User: The target is a DUF3052 domain-containing protein from Balneolaceae.

Target sequence: MGLFNAPDNVLDLTGELPEDVAVIEELQGRQVDIILGFIENRNMLETHLPVLRRALDDEGALWVAYYKGSASIDTDINRDSIHDYAKSIDLKGVAMVSIDENWSGFRFKKV

Starting minibinder: MRIIEITITERIYRRNPRRIERIARAGRGDYNTPAGMRLLAQYLAADWYKRTGRDVRLILLIP

Here is the predicted structure of the unmutated complex.
Amino acid sequence: MGLFNAPDNVLDLTGELPEDVAVIEELQGRQVDIILGFIENRNMLETHLPVLRRALDDEGALWVAYYKGSASIDTDINRDSIHDYAKSIDLKGVAMVSIDENWSGFRFKKV
Amino acid sequence: MRIIEITITERIYRRNPRRIERIARAGRGDYNTPAGMRLLAQYLAADWYKRTGRDVRLILLIP
Repeated sequence: MGLFNAPDNVLDLTGELPEDVAVIEELQGRQVDIILGFIENRNMLETHLPVLRRALDDEGALWVAYYKGSASIDTDINRDSIHDYAKSIDLKGVAMVSIDENWSGFRFKKV
Repeated sequence: MRIIEITITERIYRRNPRRIERIARAGRGDYNTPAGMRLLAQYLAADWYKRTGRDVRLILLIP
């Protein structure tokens, strides 16, 4: 009955959570391999990056996705200000990529 | 704001290896939507699993 209506054949495209995805309430006590944070502004950066850093495994990768200067989207952060803040909390920038026309990604590791 | 954990284990991989491989090869999505942001995160986790052969835990923060 309705197995073809099961969420797993639309898991990645409908927002339904597949078995390998969970919404969580807190990060305390976690150690994870990869973090991807979509960070829109300075308040989010300062609020979340320290907590994310604590949850990151010492060998893990922390990606900050942020709006490009060319994206015509208002923001009070950019590559340089993100880099300076991350450095101030003992994160080292190790790579930058273009994600799409609106987002860049900046990869950090713990130091 | 939402915090999402994505996990890839050997058990999860074995249930649908082609799904993990397809995600690891996924092209661009619309990364201005939660669905697209999740796809990017799943790509990163799948890529990490393929490179390391180890269970992967990833945290995605969506504004």

All structures and binding outcomes here are predictions, with no measurements behind them.

Judge the I23V+R57Q variant: does binding to the target drop?

Expert: No, predicted binding holds steady, and the starting design remains the baseline. Binder position 23 makes no lasting contact either way. On the binder's second strand, Gln57 keeps Arg57's contact with target Val32 and its backbone hydrogen bonds to target Asp33 and Ile34. Removing the positive charge near target Arg30 brings no evident benefit.

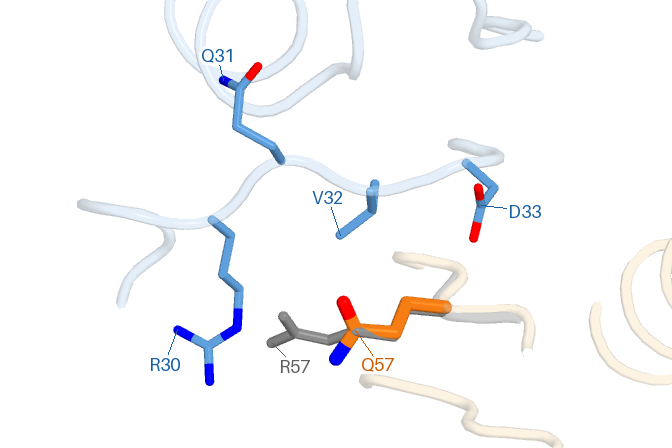
R57Q, with the old side chain gray, the new one orange, and target Arg30, Val32 and Asp33 blue. Each close-up shows one of several predicted models, with close polar atoms joined by dashes; the text counts only contacts that most of the models share.

User: Suppose Q42K+V56H were present. Would this be a poorer binder?

Expert: Yes, a far poorer one is predicted, so the baseline stays. Binder Lys42 reaches target Glu16, but His56 only grazes target Ile34, against which valine sits snugly. Binder Trp48 also loses target Asp33. A larger, polar ring may fit this hydrophobic spot badly, though either replacement could be responsible.

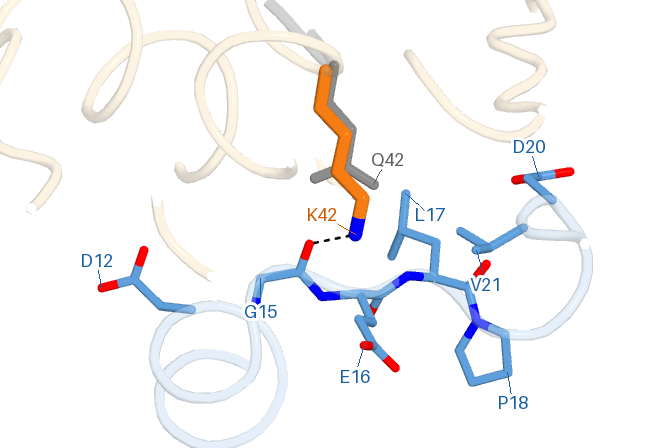
Q42K with target Glu16, Asp20 and Val21.

User: If I3D+I59V were made, would binding suffer?

Expert: Yes, modelled binding suffers badly, and neither is kept. Binder Ile3 lies against target Ile24 and Leu27 and pairs its backbone with Ile24, whereas aspartate only skims them. The shorter Val59 loses target Ile35. The binder shifts, and its Arg19 salt bridge to target Asp20 breaks. These strand positions probably need hydrophobic bulk.

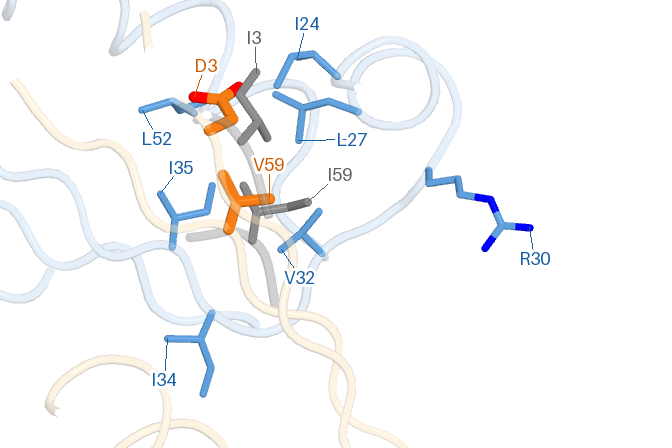
I3D and I59V with target Ile24, Leu27, Val32 and Ile35.

User: Judge I3L+G27P: does binding drop?

Expert: No, predicted binding climbs, and this variant becomes the baseline. Binder Leu3 keeps isoleucine's contacts and also reaches target Glu26. Binder position 27 has no persistent contact before or after, although proline may stiffen its loop. Either replacement could supply the gain.

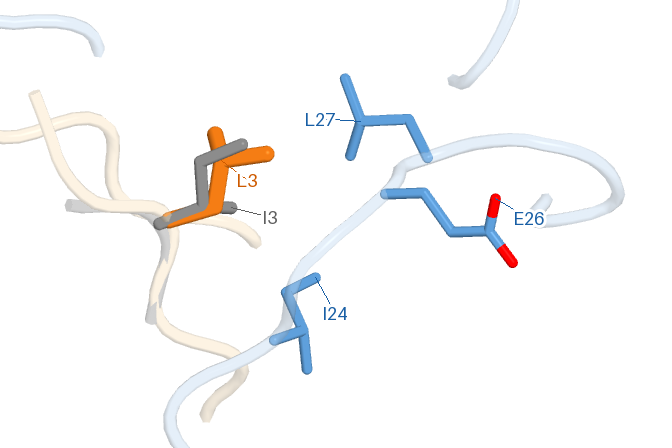
I3L with target Ile24, Glu26 and Leu27.

User: Would N32S+R38I make it a poorer binder?

Expert: No, it is expected to be about as good, and the baseline is unchanged. Binder Ser32 preserves asparagine's hydrogen bond to target Trp103. Ile38 gives up arginine's contact with target Leu17 and only brushes Leu11 and Val21. Gains elsewhere, including a salt bridge from binder Arg11 to target Glu19, may compensate.

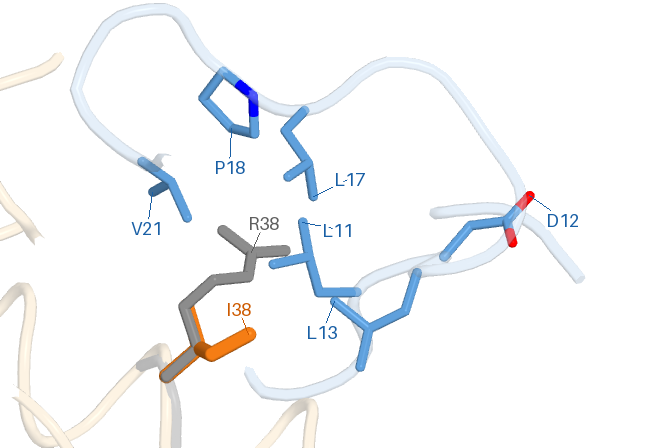
R38I with target Leu11, Leu17 and Val21.

User: Would binding suffer with W48Y+R57W?

Expert: Yes, it is predicted to suffer severely, so both are discarded. In the baseline, binder Trp48 covers target Asp33, Ile34, Gly60 and Ala61, while binder Arg57 pairs its backbone with the same region. The variant cannot be placed reliably on the target, so its contacts offer no explanation.

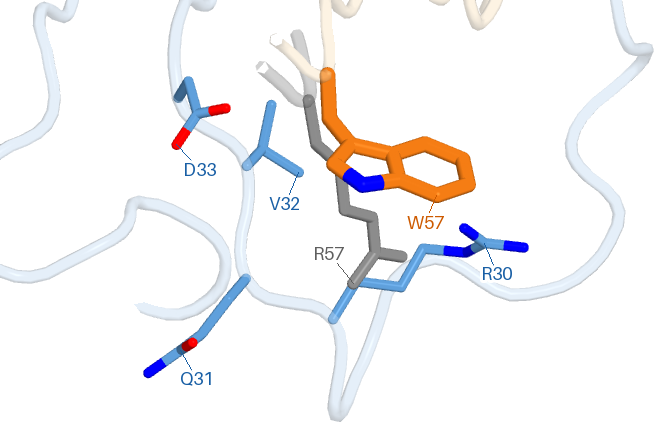
R57W with target Arg30, Gln31, Val32 and Asp33.

User: Judge M1G+A41G: does binding drop?

Expert: No, computed binding holds steady, and the baseline stays. Binder Gly1 loses methionine's contact with target His48, while position 41 only grazes target Leu36 either way. Neither side chain seems essential, though new contacts from binder Gln42 to target Asp20 and Val21 could mask a cost.

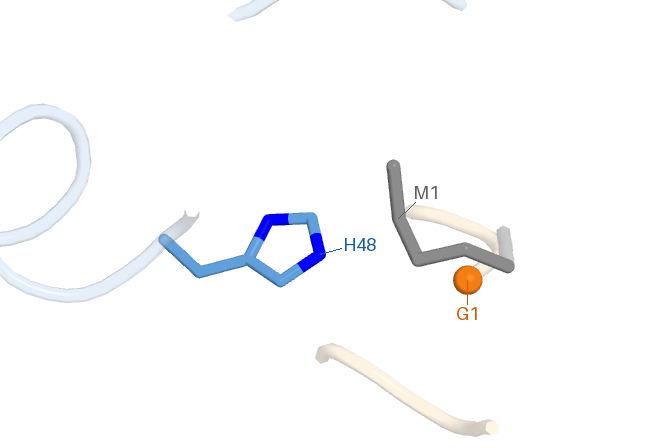
M1G with target His48.

User: Suppose R28M+L44I were present. Would it bind more poorly?

Expert: No, it is predicted to bind about as well, leaving the baseline in place. Binder Arg28 has little contact to lose. In the binder's third helix, Ile44 rests on target Ile34 instead of Leu36 and Trp63, and binder Trp48 loses target Asp33 and Ala61. An equally large hydrophobic side chain appears tolerable at 44.

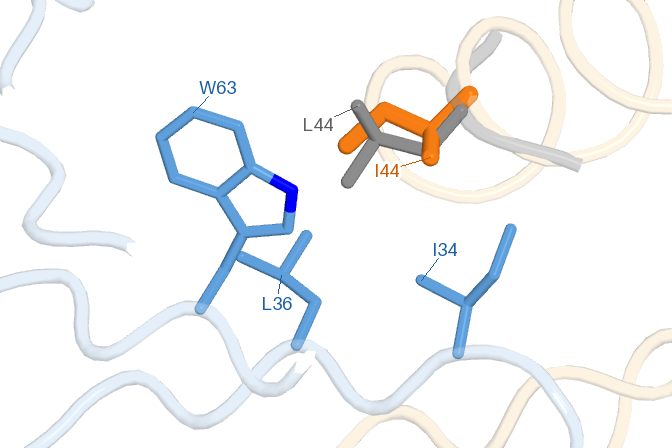
L44I with target Ile34, Leu36 and Trp63.

User: If Y31G+A35G were made, would binding suffer?

Expert: No, modelled binding actually improves, making this the baseline. Binder Gly31 gives up tyrosine's packing against target Ile99 and Asp100, but its backbone now hydrogen-bonds to Asp100 as well as Trp103. Binder Asp30 settles against target Asp100 despite their like charges, and binder Asn32 loses its bond to target Trp103. Position 35 has no stable contact either way. Glycine may let the loop fit more closely, but neither replacement is tested alone.

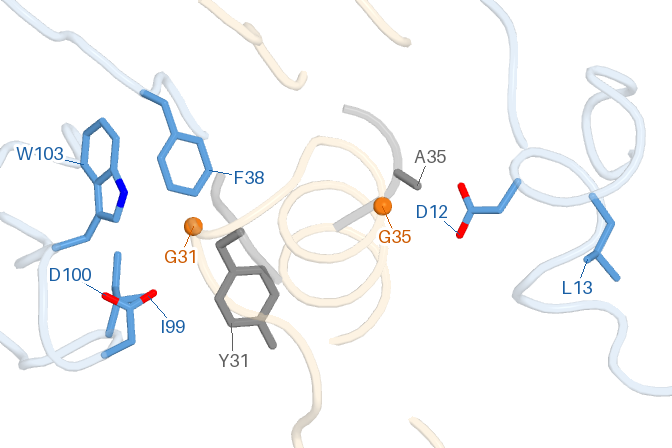
Y31G and A35G with target Ile99, Asp100 and Trp103.

User: Judge G31H+L58I: does binding drop?

Expert: Yes, predicted binding drops, so the baseline stands. Binder His31 touches target Ile99 and hydrogen-bonds to Asp100, and binder Asn32 regains target Trp103, but binder Asp30 loses its packing. Ile58 meets target Ile34 as leucine does. The contacts do not clearly explain the loss; the loop may prefer glycine's flexibility.

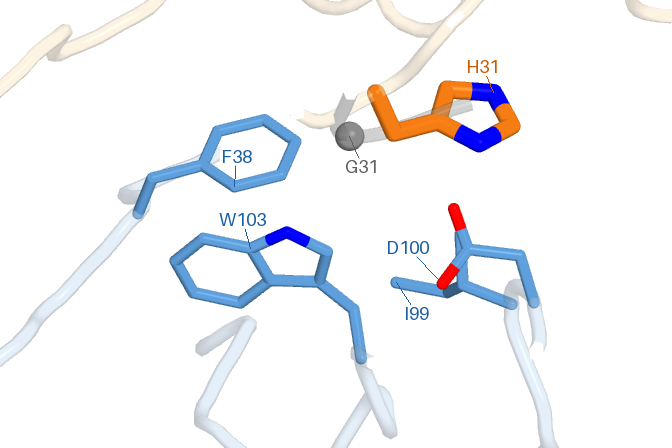
G31H with target Ile99, Asp100 and Trp103.

User: Would T7D+L61Q make it a poorer binder?

Expert: Yes, a poorer one is predicted, and neither is kept. Binder Gln61 retains the strand pairing and adds a hydrogen bond to the backbone of target Phe38, but loses leucine's hydrophobic contact with target Leu52. Binder Asp7 keeps threonine's backbone bond to target Asp20 while bringing a like charge near it. Either could be costly.

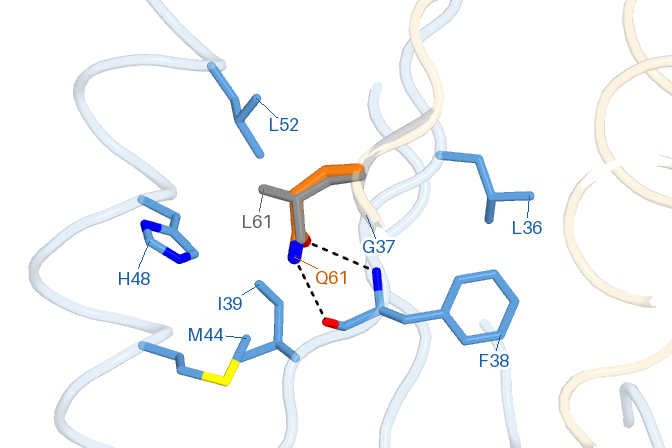
L61Q with target Phe38, His48 and Leu52.

User: If L44A+L61Q were made, would binding suffer?

Expert: Yes, computed binding suffers greatly, and the baseline stays. Binder Ala44 cannot reach target Leu36, and Gln61 lacks leucine's contacts with target His48 and Leu52. The binder shifts, losing the salt bridge from its Arg15 to target Glu19. Since L61Q fares less badly alongside T7D, shrinking Leu44 probably adds to the damage.

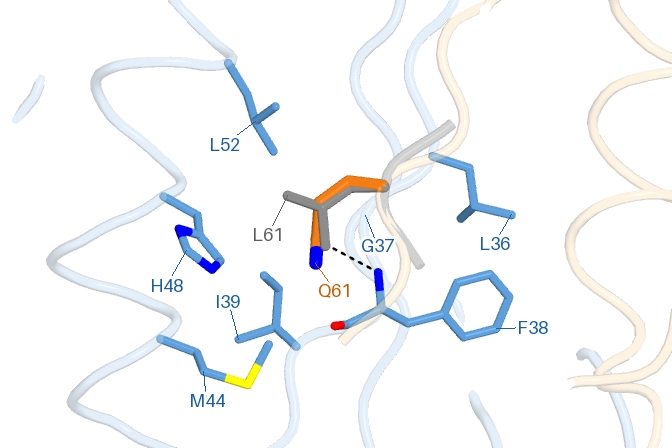
L61Q with target Gly37, Phe38, His48 and Leu52.

User: Judge L44V+L61F: does binding drop?

Expert: Yes, it is predicted to drop, so both are set aside. Binder Phe61 keeps leucine's contacts and adds target Gly37, Ile39 and Met44. However, Val44 trades target Leu36 for Ile34, and binder Trp48 loses target Asp33, Gly60 and Ala61. Isoleucine makes a similar trade without evident harm, so valine may be too small, or the ring at 61 may unsettle the fit.

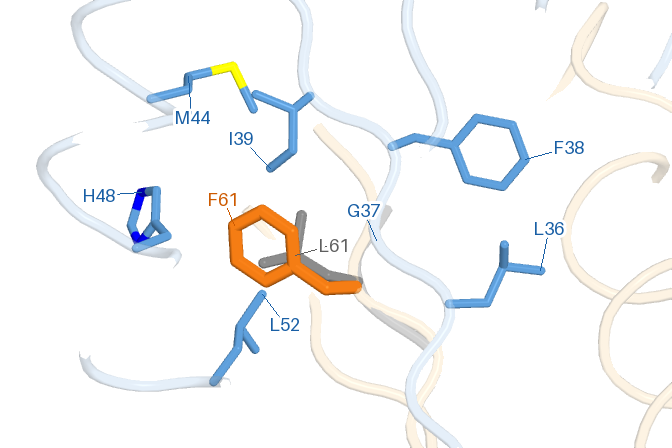
L61F with target Ile39, Met44, His48 and Leu52.

User: Suppose M37F+R38I were present. Would it be a poorer binder?

Expert: Yes, a poorer one is expected, and the baseline stands. Binder Phe37 meets target Phe38 as methionine does, but binder Pro63 loses target Phe38 and Met44. Binder position 38 makes only glancing contact either way. Because R38I is tolerated alongside N32S, crowding by the new ring is the likelier cause.

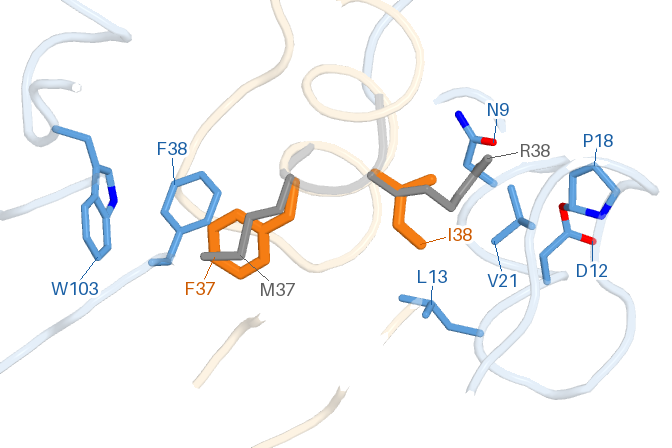
M37F and R38I with target Val21, Phe38 and Trp103.

User: Would binding suffer with M1F+R2F?

Expert: Yes, modelled binding suffers, so neither is carried forward. Binder Phe1 keeps the contact with target His48, and position 2 has no lasting partner before or after. Binder Ile12 loses target Asp20 while binder Val56 gains target Ile34. These small changes leave the decline unexplained.

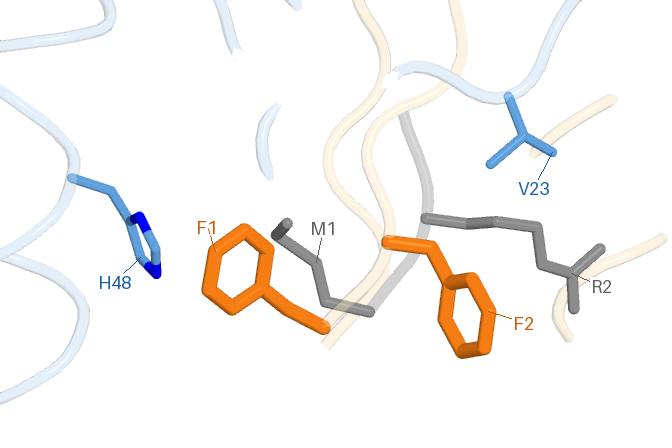
M1F and R2F with target Val23 and His48.

User: Judge E5M+R15L: does binding drop?

Expert: Yes, predicted binding drops, and the baseline stays. Binder Met5 keeps the backbone bond to target Ala22 and lies against Ile24, Arg30 and Val32, but cannot form glutamate's salt bridge to Arg30. Binder Leu15 likewise loses arginine's bridge to target Glu19. The added packing apparently cannot replace the charge pairing.

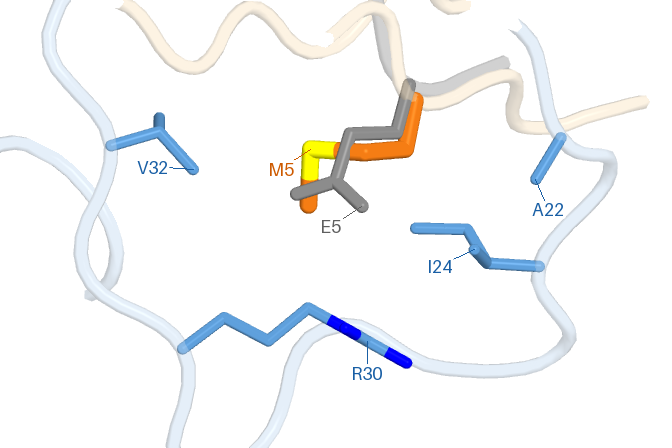
E5M with target Ala22, Ile24, Arg30 and Val32.

User: Would N32R+Q42R make it a poorer binder?

Expert: Yes, a poorer one is predicted, so neither is kept. Binder Asn32 only brushes target Asp100 and Asn102, whereas Arg32 forms a salt bridge with target Glu101. Binder position 42 swaps faint contact with target Asp20 and Val21 for faint contact with Glu16. The contacts do not account for the loss.

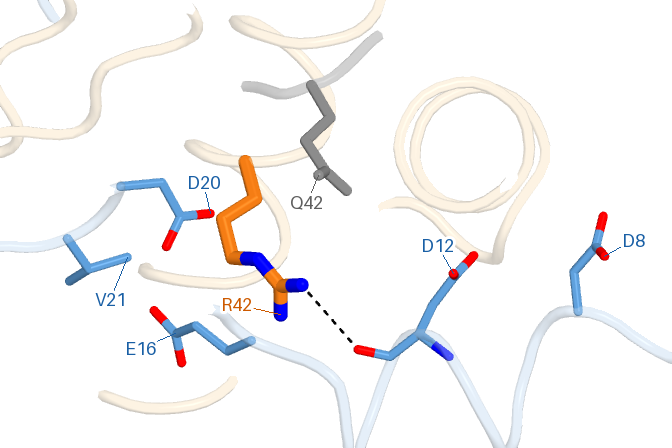
Q42R with target Glu16, Asp20 and Val21.

User: Which design comes out best, and what does this target want?

Expert: The best carries I3L+G27P+Y31G+A35G. It is predicted to bind far better than the start, with a confidently modelled interface.

Final sequence: MRLIEITITERIYRRNPRRIERIARAPRGDGNTPGGMRLLAQYLAADWYKRTGRDVRLILLIP

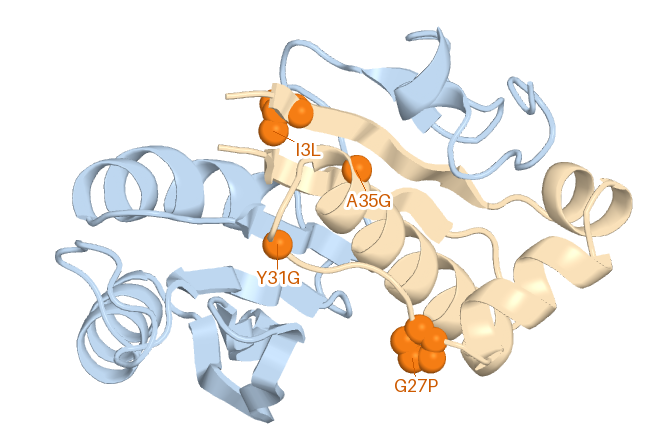
The final complex, with the target pale blue, the binder pale orange and side chains that differ from the start as orange spheres.

The predictions favor binder strands that pair backbone to backbone with the target: positions 3, 5 and 7 along target Asp20 to Ile24, and 57, 59 and 61 along target Asp33 to Phe38. Hydrophobic side chains fill in around them, with binder Leu3 and Ile59 on target Leu27, Leu58 and Trp48 on target Ile34, Leu40, Leu44 and Leu60 on target Leu36, Met37 and Pro63 on target Phe38, and Leu61 on target His48 and Leu52.

At the edges, they favor complementary charges, with binder Glu5, Arg15 and Arg19 facing target Arg30, Glu19 and Asp20. They also favor glycines at binder 31 and 35, with the former's backbone reaching target Asp100 and Trp103.

Because the replacements come in pairs, individual blame is tentative. Still, the predictions argue against charged or polar residues at binder 3, 56 and 61, smaller side chains at 44 and 59, aromatic rings at 37 and 57, replacing Trp48, and removing the salt bridges at 5 and 15. Extra contacts alone do not ensure better predicted binding.